The target was a NUDIX domain-containing protein from Alkalicoccobacillus. Its site, bound in the models by an antibody Fv, centred on a loop between two strands and extended onto neighbouring loops and a helix. All structures and binding effects described here were computed, and none was measured experimentally.

Target sequence: MSSSFRVRAGAFIIQDDAILLIKYQDESGFHYNLPGGGIHFEESLDEALKRELKEEASVDVIVGGLAFVYEYLPHLNESRYGDCPSLQFIFKCRIMDDQKPELPANPDPYQIGVVWMPLCQLSQIKLYPNLSTHLIIHAKTPKYIPYIKEQDIQ

Starting Fv: VH: QVQLVQSGAEVKKPGSSVKVSCKASGGSFDDYMISWVRQAPGQGLEYLGWIAPVNGFAKYNEKFKGRVTITADKSTSTAYMELSSLRSEDTAVYYCARDSDFTLTADPLAYWGQGTMVTVSS VL: DVVMTQSPLSLPVTLGQPASISCRSSQSLVSRHGDTLLYWFQQRPGQSPRRLIYKVSNRDSGVPDRFSGSGSGTDFTLKISRVEAEDVGVYYCMQSAQFPRTFGQGTKLEIK

Co-folded model of the target and the binder:
């Protein structure tokens, strides 16, 4: 087990009652993530989000307020998202102008798309981490910023 | 409505290569993984690997040690499987298959091609 | 690789009688999101395989309701409540939890 700890940033982007997700596939089928990733050396959270959205979805974003914080504890979920514990800060973001999200020219091997997922379908997909309920609640009542622990998303 | 049509039967000598085509119609070619599966005469099913046509990434069963190559041509909606250094035990029917039946989670091997018999003999 | 073991390998059945096919995996087929990635296929004589059941118990479109799947973890069953002549063929289970996807040996169903 690594003793390192990571900070990650994630983007919560809503348009027309749909959320922007990154679509992946492997032998187990489709799964989806919020756009985002780990911060780099000398990079702020909003700088990381701007970089990640460009790399994953080919869009420029404006980073807004914090939506919620998720704490990943691998010993509580059989290391399903890797062995490194992390804090993930999820920010509300907007796509600049009328840019269209699309698969980048050089996507990661398992990345197959960038999709607008209707909020009503979130319970029907494999979302990593499994934040579907929290995303739906935040879309309806954005004033509360929950701290979400691994044991809260079973 | 989704249909996978494969190229015709082939007879090959040991040590040569074969390339089987799989043309998809009746759905989006880019949205789903295409797999290759083989079946030796009187035997069960053996998985070779898959390709994601949208980005060209392919993954292969290590049993074949780099003898198999899977590619896709989006402009013709056609996937290909090439098997090199053929041996007599590679004699089999080779199938392509496509994942999913419109589920948001994409279940495997929903649609199958008709199969391509490849015979390896001296 | 995940090993899939079917039994029986040969299943003679009288028309109208039930049939049951067992499939066991060498490790759990439960995904990170809690789905069990176990699938059943039918191969009629001279035909390509056809998917019957996805994720343990869900029938594909056009599959008669006399087919049912059940099980959890590592132990799975395909049942046919009343075998018909068109059910003759070989049945395979498959896991999709780990690469490479792997199949059971097949169960040949015949009418006696």
């Amino acid at each position: 087990m690594s003793s390192s700890f990571r900070v990650r940033a994630g983007a919560f982007i809503i348009q027309d009652d749909a959320i922007l997700l990154i679509k992946y596939q492997d032998e187990s089928g489709f799964h989806y993530n919020l756009p985002g990733g780990g911060i780099h050396f000398e990079e702020s959270l909003d700088e990381a989000l701007k970089r990640e959205l460009k790399e994953e979805a080919s869009v420029d974003v404006i980073v807004g307020g914090l939506a919620f914080v998720y704490e990943y504890l691998p010993h509580l979920n059989e290391s399903r998202y890797g062995d490194c514990p992390s804090l993930q800060f999820i920010f509300k973001c907007r796509i600049m102008d009328d840019q269209k999200p699309e698969l980048p020219a050089n996507p990661d091997p398992y990345q197959i798309g960038v999709v607008w997922m209707p909020l009503c379908q979130l319970s029907q997909i494999k979302l990593y981490p499994n934040l579907s309920t929290h995303l739906i609640i935040h879309a309806k009542t954005p004033k509360y910023i929950p701290y979400i622990k691994e044991q809260d998303i079973q | 409505q989704v249909q996978l049509v494969q190229s015709g039967a082939e007879v090959k000598k040991p040590g040569s290569s074969v390339k089987v085509s799989c043309k998809a119609s009746g759905g989006s070619f880019d949205d789903y993984m295409i797999s290759w599966v083989r079946q030796a005469p009187g035997q069960g099913l053996e998985y070779l690997g898959w390709i994601a046509p949208v980005n060209g990434f392919a993954k292969y069963n290590e049993k074949f040690k780099g003898r198999v190559t899977i590619t896709a041509d989006k402009s013709t909606s056609t996937a290909y499987m090439e098997l090199s250094s053929l041996r007599s035990e590679d004699t089999a029917v080779y199938y392509c298959a496509r994942d999913s039946d419109f589920t948001l989670t994409a279940d495997p091997l929903a649609y199958w091609g008709q199969g391509t018999m490849v015979t390896v003999s001296s | 690789d995940v090993v899939m073991t079917q039994s029986p390998l040969s299943l003679p059945v009288t028309l109208g009688q039930p049939a049951s096919i067992s499939c066991r995996s060498s490790q759990s087929l439960v995904s990170r999101h809690g789905d069990t990635l176990l699938y059943w296929f039918q191969q009629r004589p001279g035909q390509s395989p056809r998917r019957l059941i996805y994720k343990v118990s869900n029938r594909d479109s056009g599959v008669p309701d006399r087919f049912s799947g059940s099980g959890s973890g590592t132990d799975f069953t395909l049942k046919i409540s009343r075998v018909e002549a068109e059910d003759v063929g070989v049945y395979y289970c498959m896991q999709s939890a780990q690469f490479p996807r792997t199949f059971g040996q097949g169960t040949k169903l015949e009418i006696k």

HC and LC mark the antibody's heavy and light chain residues, numbered sequentially along each chain; residues without either label belong to the target. Each design was made from and compared with the parent, the best design up to that point.

Design 1 was HC Asp31Met/LC Arg32Tyr. HC Asp31, in CDR-H1, had grazed Phe30 and Ile112, while LC Arg32, in CDR-L1, had hydrogen-bonded with Arg80. The pair was predicted to be very harmful and was dropped. No reliable pose emerged; losing the arginine's hydrogen bonding may have mattered, but neither mutation was tested alone.

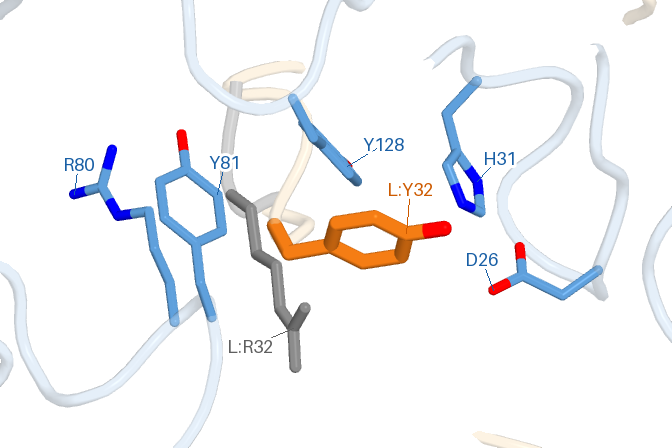
LC Arg32Tyr, overlaid on the parent's pose near His31, Arg80 and Tyr81, with the old side chain gray, the new one orange and target residues blue. In every panel, a dashed line is a polar contact in that particular model; the description keeps to bonds found in a majority of the models.

Design 2, HC Phe57Leu, replaced a CDR-H2 ring that had rested against Pro109 and Tyr110. The modelled interaction got much weaker, so the parent stayed. The antibody could not be placed with confidence, suggesting that leucine was a poor substitute for a flat aromatic face against these two rings.

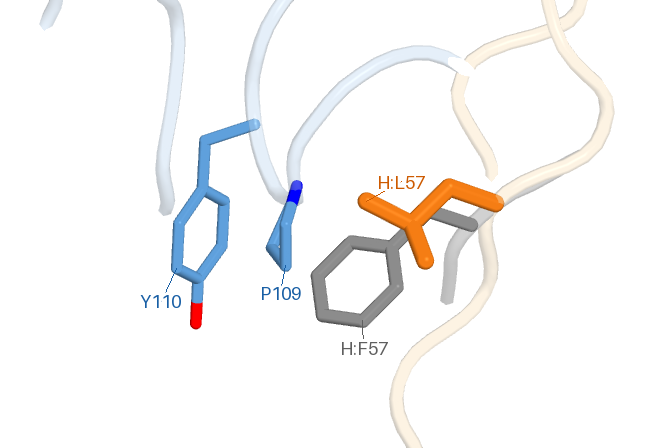
HC Phe57Leu beside Pro109 and Tyr110.

Design 3 carried LC Arg101Ser in CDR-L3, where arginine had lain against Glu27 and hydrogen-bonded to its backbone. It was expected to be a far weaker binder and was set aside. Its pose was uncertain, but serine was probably too short to reach Glu27 and lacked the complementary positive charge.

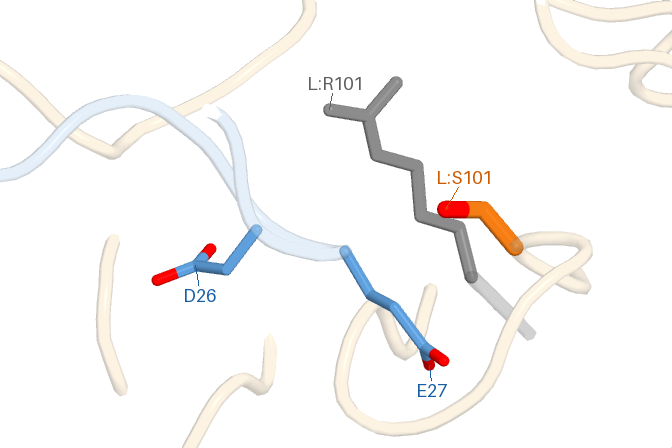
LC Arg101Ser near Asp26 and Glu27.

Design 4 was HC Asp31Met/LC His33Phe. HC Asp31 had only brushed the target, whereas LC His33 had sat against Lys126 and Tyr128. The pair was predicted to strengthen binding and became the parent. LC Phe33 kept both contacts and added His31 and Tyr81, while HC Met31 made only glancing contacts. LC Arg32 also gained a hydrogen bond to His31, and HC Leu104 reached Met117. The more hydrophobic ring plausibly suited its aromatic surroundings, though its contribution was not isolated. Because the methionine was tolerated here, LC Arg32Tyr looked the likelier problem in design 1.

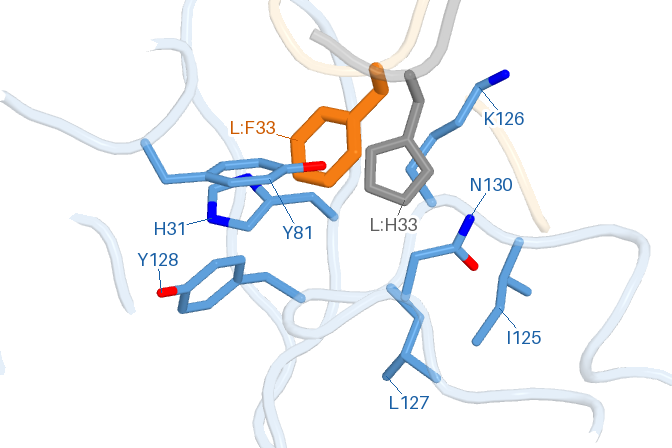
LC His33Phe among His31, Tyr81, Lys126 and Tyr128.

In design 5, HC Ala106Val enlarged a CDR-H3 side chain that had nestled against Phe30. This was predicted to diminish binding sharply and was not kept. No dependable pose was found, perhaps because valine's branch crowded a space suited to a methyl group.

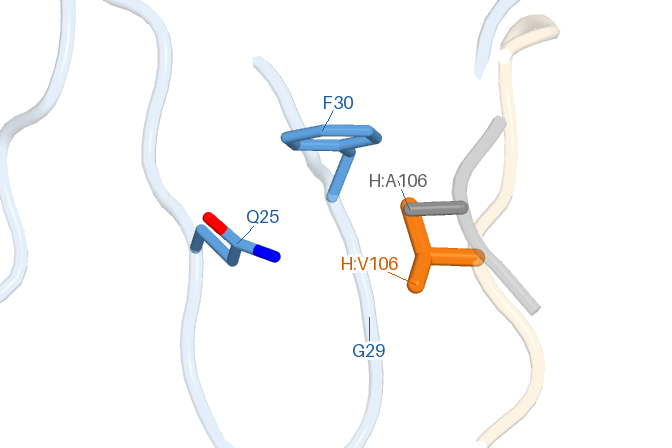
HC Ala106Val next to Gln25, Gly29 and Phe30.

Design 6, LC Ser31Asp, changed a CDR-L1 serine with no lasting target contact. The modelled interaction got stronger, and the mutation was carried forward. The aspartate formed a salt bridge with Lys126, already a partner of LC Asp35. This added charge pairing apparently outweighed the new proximity of positive LC Lys55 to Lys126 and the loss of HC Leu104's contact with Met117.

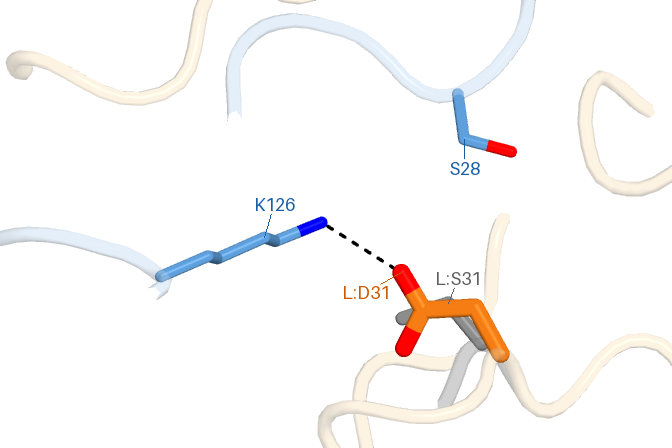
LC Ser31Asp with Ser28 and Lys126.

Design 7 introduced HC Asn55Glu in CDR-H2, where asparagine had hydrogen-bonded to the backbone of Pro109 and Gln111. It was predicted to weaken binding severely, and the parent stood. There was no trustworthy pose to inspect, but glutamate, longer and lacking the amide's hydrogen-bond donor, probably could not reproduce those bonds.

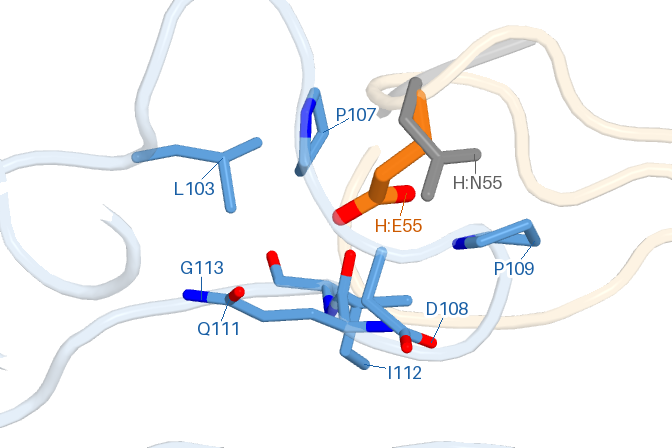
HC Asn55Glu, overlaid on the parent's pose near Asp108, Pro109 and Gln111.

Design 8 was HC Ala106Gly/LC Arg32Lys. The alanine had touched Phe30; the arginine had hydrogen-bonded to His31 and lain against it, Arg80 and Tyr81. The design was expected to be a weaker binder and was dropped. HC Gly106 only skimmed Gln25, Gly29 and Phe30, while LC Lys32 held Arg80 and Tyr81 but lost His31. Either the missing methyl or the missing guanidinium could have been responsible.

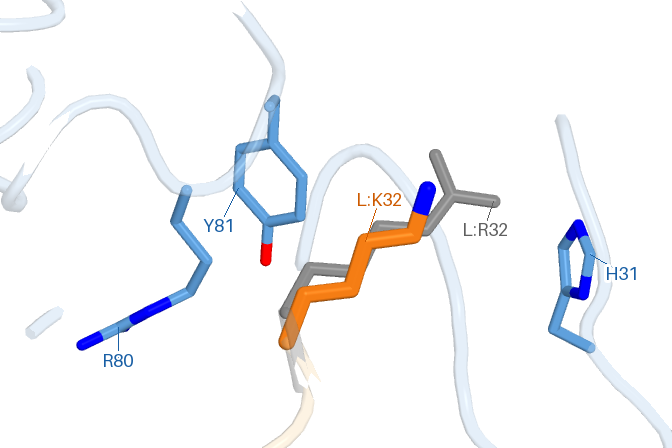
LC Arg32Lys beside His31, Arg80 and Tyr81.

Design 9, HC Phe57Arg/LC Arg101Trp, replaced the ring on Pro109 and Tyr110 and the arginine at Glu27. The combination was predicted to be highly harmful and went no further. It gave no convincing pose. Blame could not be divided, but the result agreed with designs 2 and 3 in suggesting that both positions needed their original chemistry.

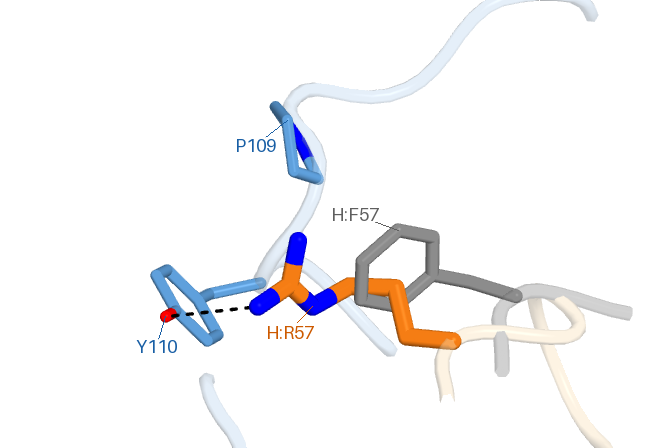
HC Phe57Arg near Pro109 and Tyr110.

Design 10 carried HC Ala106Leu/LC Phe99Lys. The alanine had contacted Phe30, and LC Phe99, in CDR-L3, had held Glu27 through packing and a backbone hydrogen bond. The modelled interaction became far weaker, leaving the parent in place. HC Leu106 contacted Gln25, Gly29 and Phe30. LC Lys99 lost the backbone bond and hydrogen-bonded to Tyr110, which HC Lys59 ceased to do. Crowding by leucine or competition between the lysines may have outweighed the added contacts.

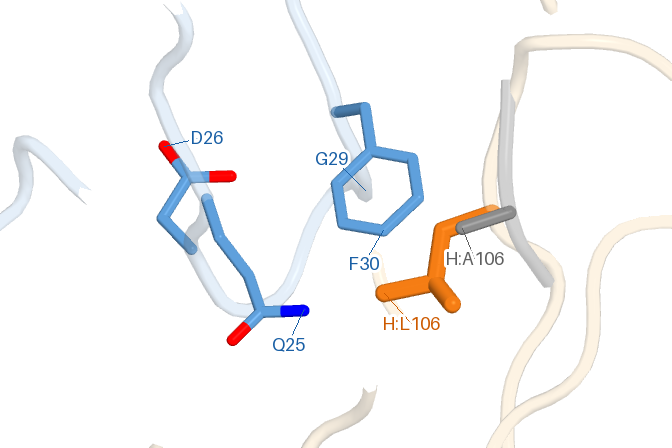
HC Ala106Leu with Gln25, Asp26, Gly29 and Phe30.

Design 11 was LC Leu37Gln/Lys55Trp. The leucine had rested on Ser28, and the CDR-L2 lysine had sat near the like-charged Lys126. The pair was predicted to diminish binding and was discarded. LC Gln37 still met Ser28 and LC Trp55 leaned on Lys126, but Glu27 lost its hydrogen bond with LC Phe99 and its packing with LC Arg101. Any relief of repulsion seemed insufficient to offset the other changes.

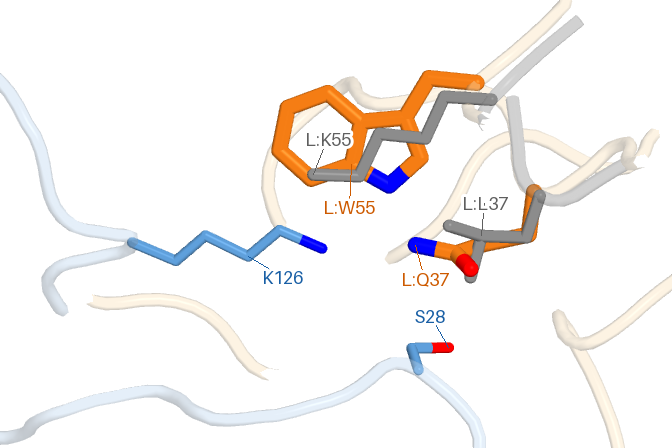
LC Leu37Gln/Lys55Trp near Ser28 and Lys126.

Design 12 was HC Ala52Leu/Phe102Asn. The CDR-H2 alanine had scarcely reached Ile112, and the CDR-H3 phenylalanine had no consistent partner. Predicted to boost binding, this design became the parent. HC Leu52 fitted against Gln25, Tyr110 and Ile112, while HC Asn102 grazed Phe30. New hydrogen bonds joined HC Trp50 to Glu27 and HC Asp99 to Gln25, and HC Leu104 regained Met117. Leucine probably filled spare space, though the mutations were not separated. The two Glu27 contacts lost in design 11 disappeared here too, so they alone did not explain that result.

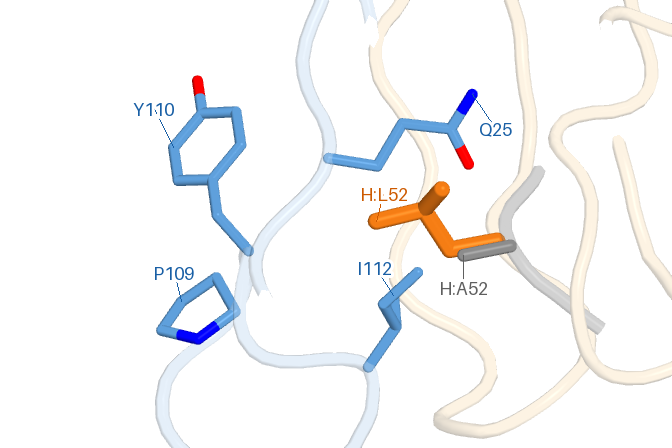
HC Ala52Leu among Gln25, Pro109, Tyr110 and Ile112.

Design 13, LC Asp35Leu, removed one of the two aspartates salt-bridged to Lys126. It was predicted to be harmless but offered no gain, and was not adopted. Leucine still lay against the lysine, and LC Asp31 may have supplied enough charge pairing.

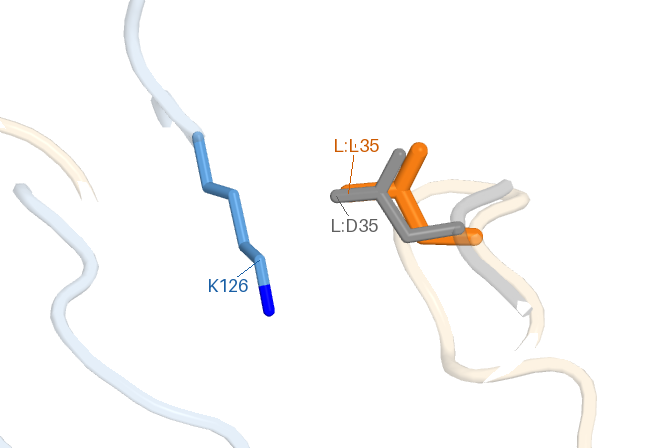
LC Asp35Leu beside Lys126.

In design 14, HC Asn102Ser shortened a residue in marginal contact with Phe30. The modelled interaction stayed about as strong, and the parent was retained. Serine touched Phe30 just as lightly, suggesting that neither side chain contributed much. HC Thr105 lost its backbone hydrogen bond with Phe30 at no evident cost.

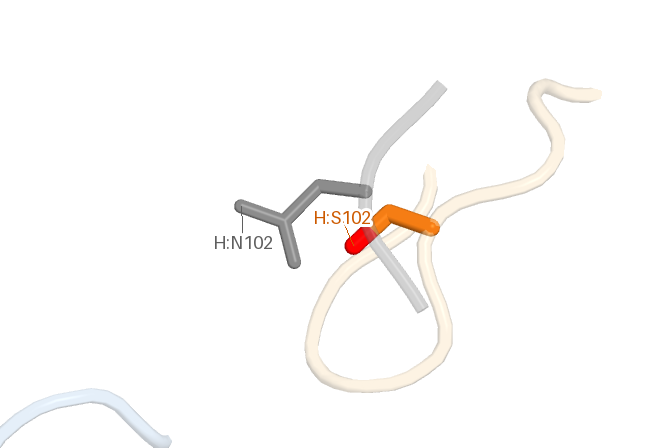
HC Asn102Ser, with no target residue close enough to draw.

Design 15, HC Asp99Lys, reversed the charge of a CDR-H3 residue hydrogen-bonded to Gln25. It was predicted to weaken binding and was left out. Lysine merely brushed Gln25 and Phe30, and HC Lys59's salt bridge to Glu27 and HC Thr105's bond to Phe30 both vanished. Replacing a short acceptor with a long cation likely disturbed this polar network.

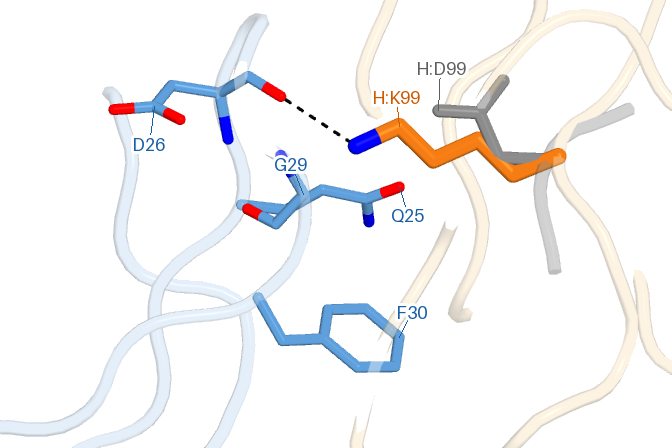
HC Asp99Lys near Gln25, Asp26, Gly29 and Phe30.

Design 16 carried HC Trp50Tyr/Thr105Gly. The tryptophan had hydrogen-bonded to Glu27 and pressed against Tyr110, and the threonine's backbone had paired with that of Phe30. This design was expected to be a weaker binder and was not kept. HC Tyr50 preserved the Glu27 bond but lost Tyr110, while HC Gly105 hardly met Phe30. The smaller ring, a more flexible CDR-H3, or both may have been the cause.

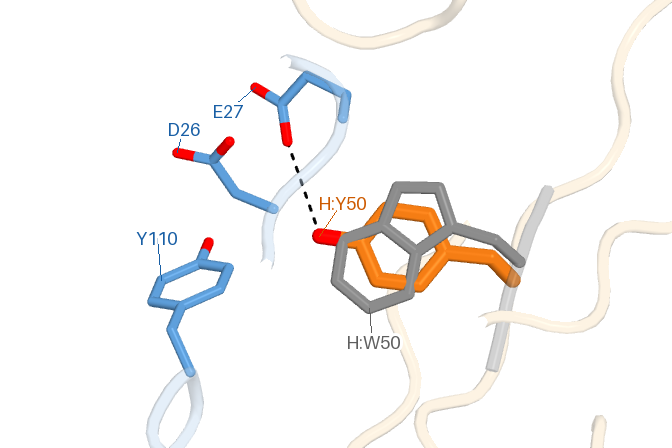
HC Trp50Tyr with Asp26, Glu27 and Tyr110.

The best overall was design 12, predicted to be a far stronger binder than the starting Fv. It carried HC Asp31Met/Ala52Leu/Phe102Asn and LC Ser31Asp/His33Phe.

Final Fv: VH: QVQLVQSGAEVKKPGSSVKVSCKASGGSFDMYMISWVRQAPGQGLEYLGWILPVNGFAKYNEKFKGRVTITADKSTSTAYMELSSLRSEDTAVYYCARDSDNTLTADPLAYWGQGTMVTVSS VL: DVVMTQSPLSLPVTLGQPASISCRSSQSLVDRFGDTLLYWFQQRPGQSPRRLIYKVSNRDSGVPDRFSGSGSGTDFTLKISRVEAEDVGVYYCMQSAQFPRTFGQGTKLEIK

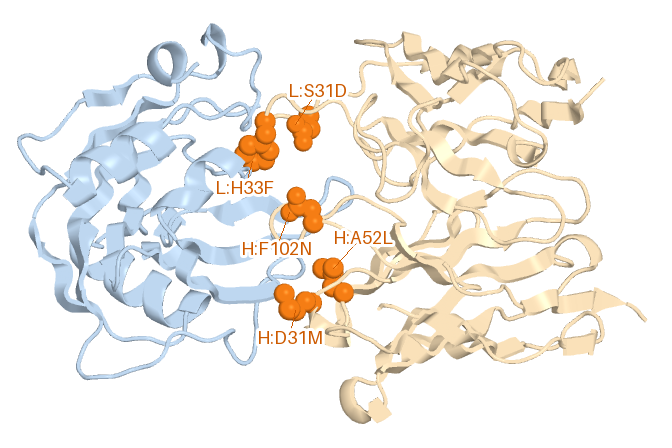
The final complex, with the target pale blue, the antibody pale orange and side chains that differ from the start as orange spheres.

The predictions favored a binder that gripped the stretch from Gln25 to His31 along with the patches flanking it. At the centre, they favored LC Arg101 and HC Lys59 around Glu27, an acceptor at HC Asp99 for Gln25, and compact HC Ala106 against Phe30. The stretch from Pro109 to Ile112 was best served by aromatic HC Trp50 and HC Phe57, aliphatic HC Leu52 and the amide of HC Asn55. On the light chain side, the preferred arrangement placed LC Arg32 and LC Phe33 among His31, Tyr81 and Tyr128, with acidic LC Asp31 at Lys126.

There was some latitude at LC Asp35 and HC Asn102. The changes to avoid, on these predictions, were replacing HC Phe57 or LC Arg101, putting a negative charge at HC Asn55 or a positive one at HC Asp99, and enlarging HC Ala106.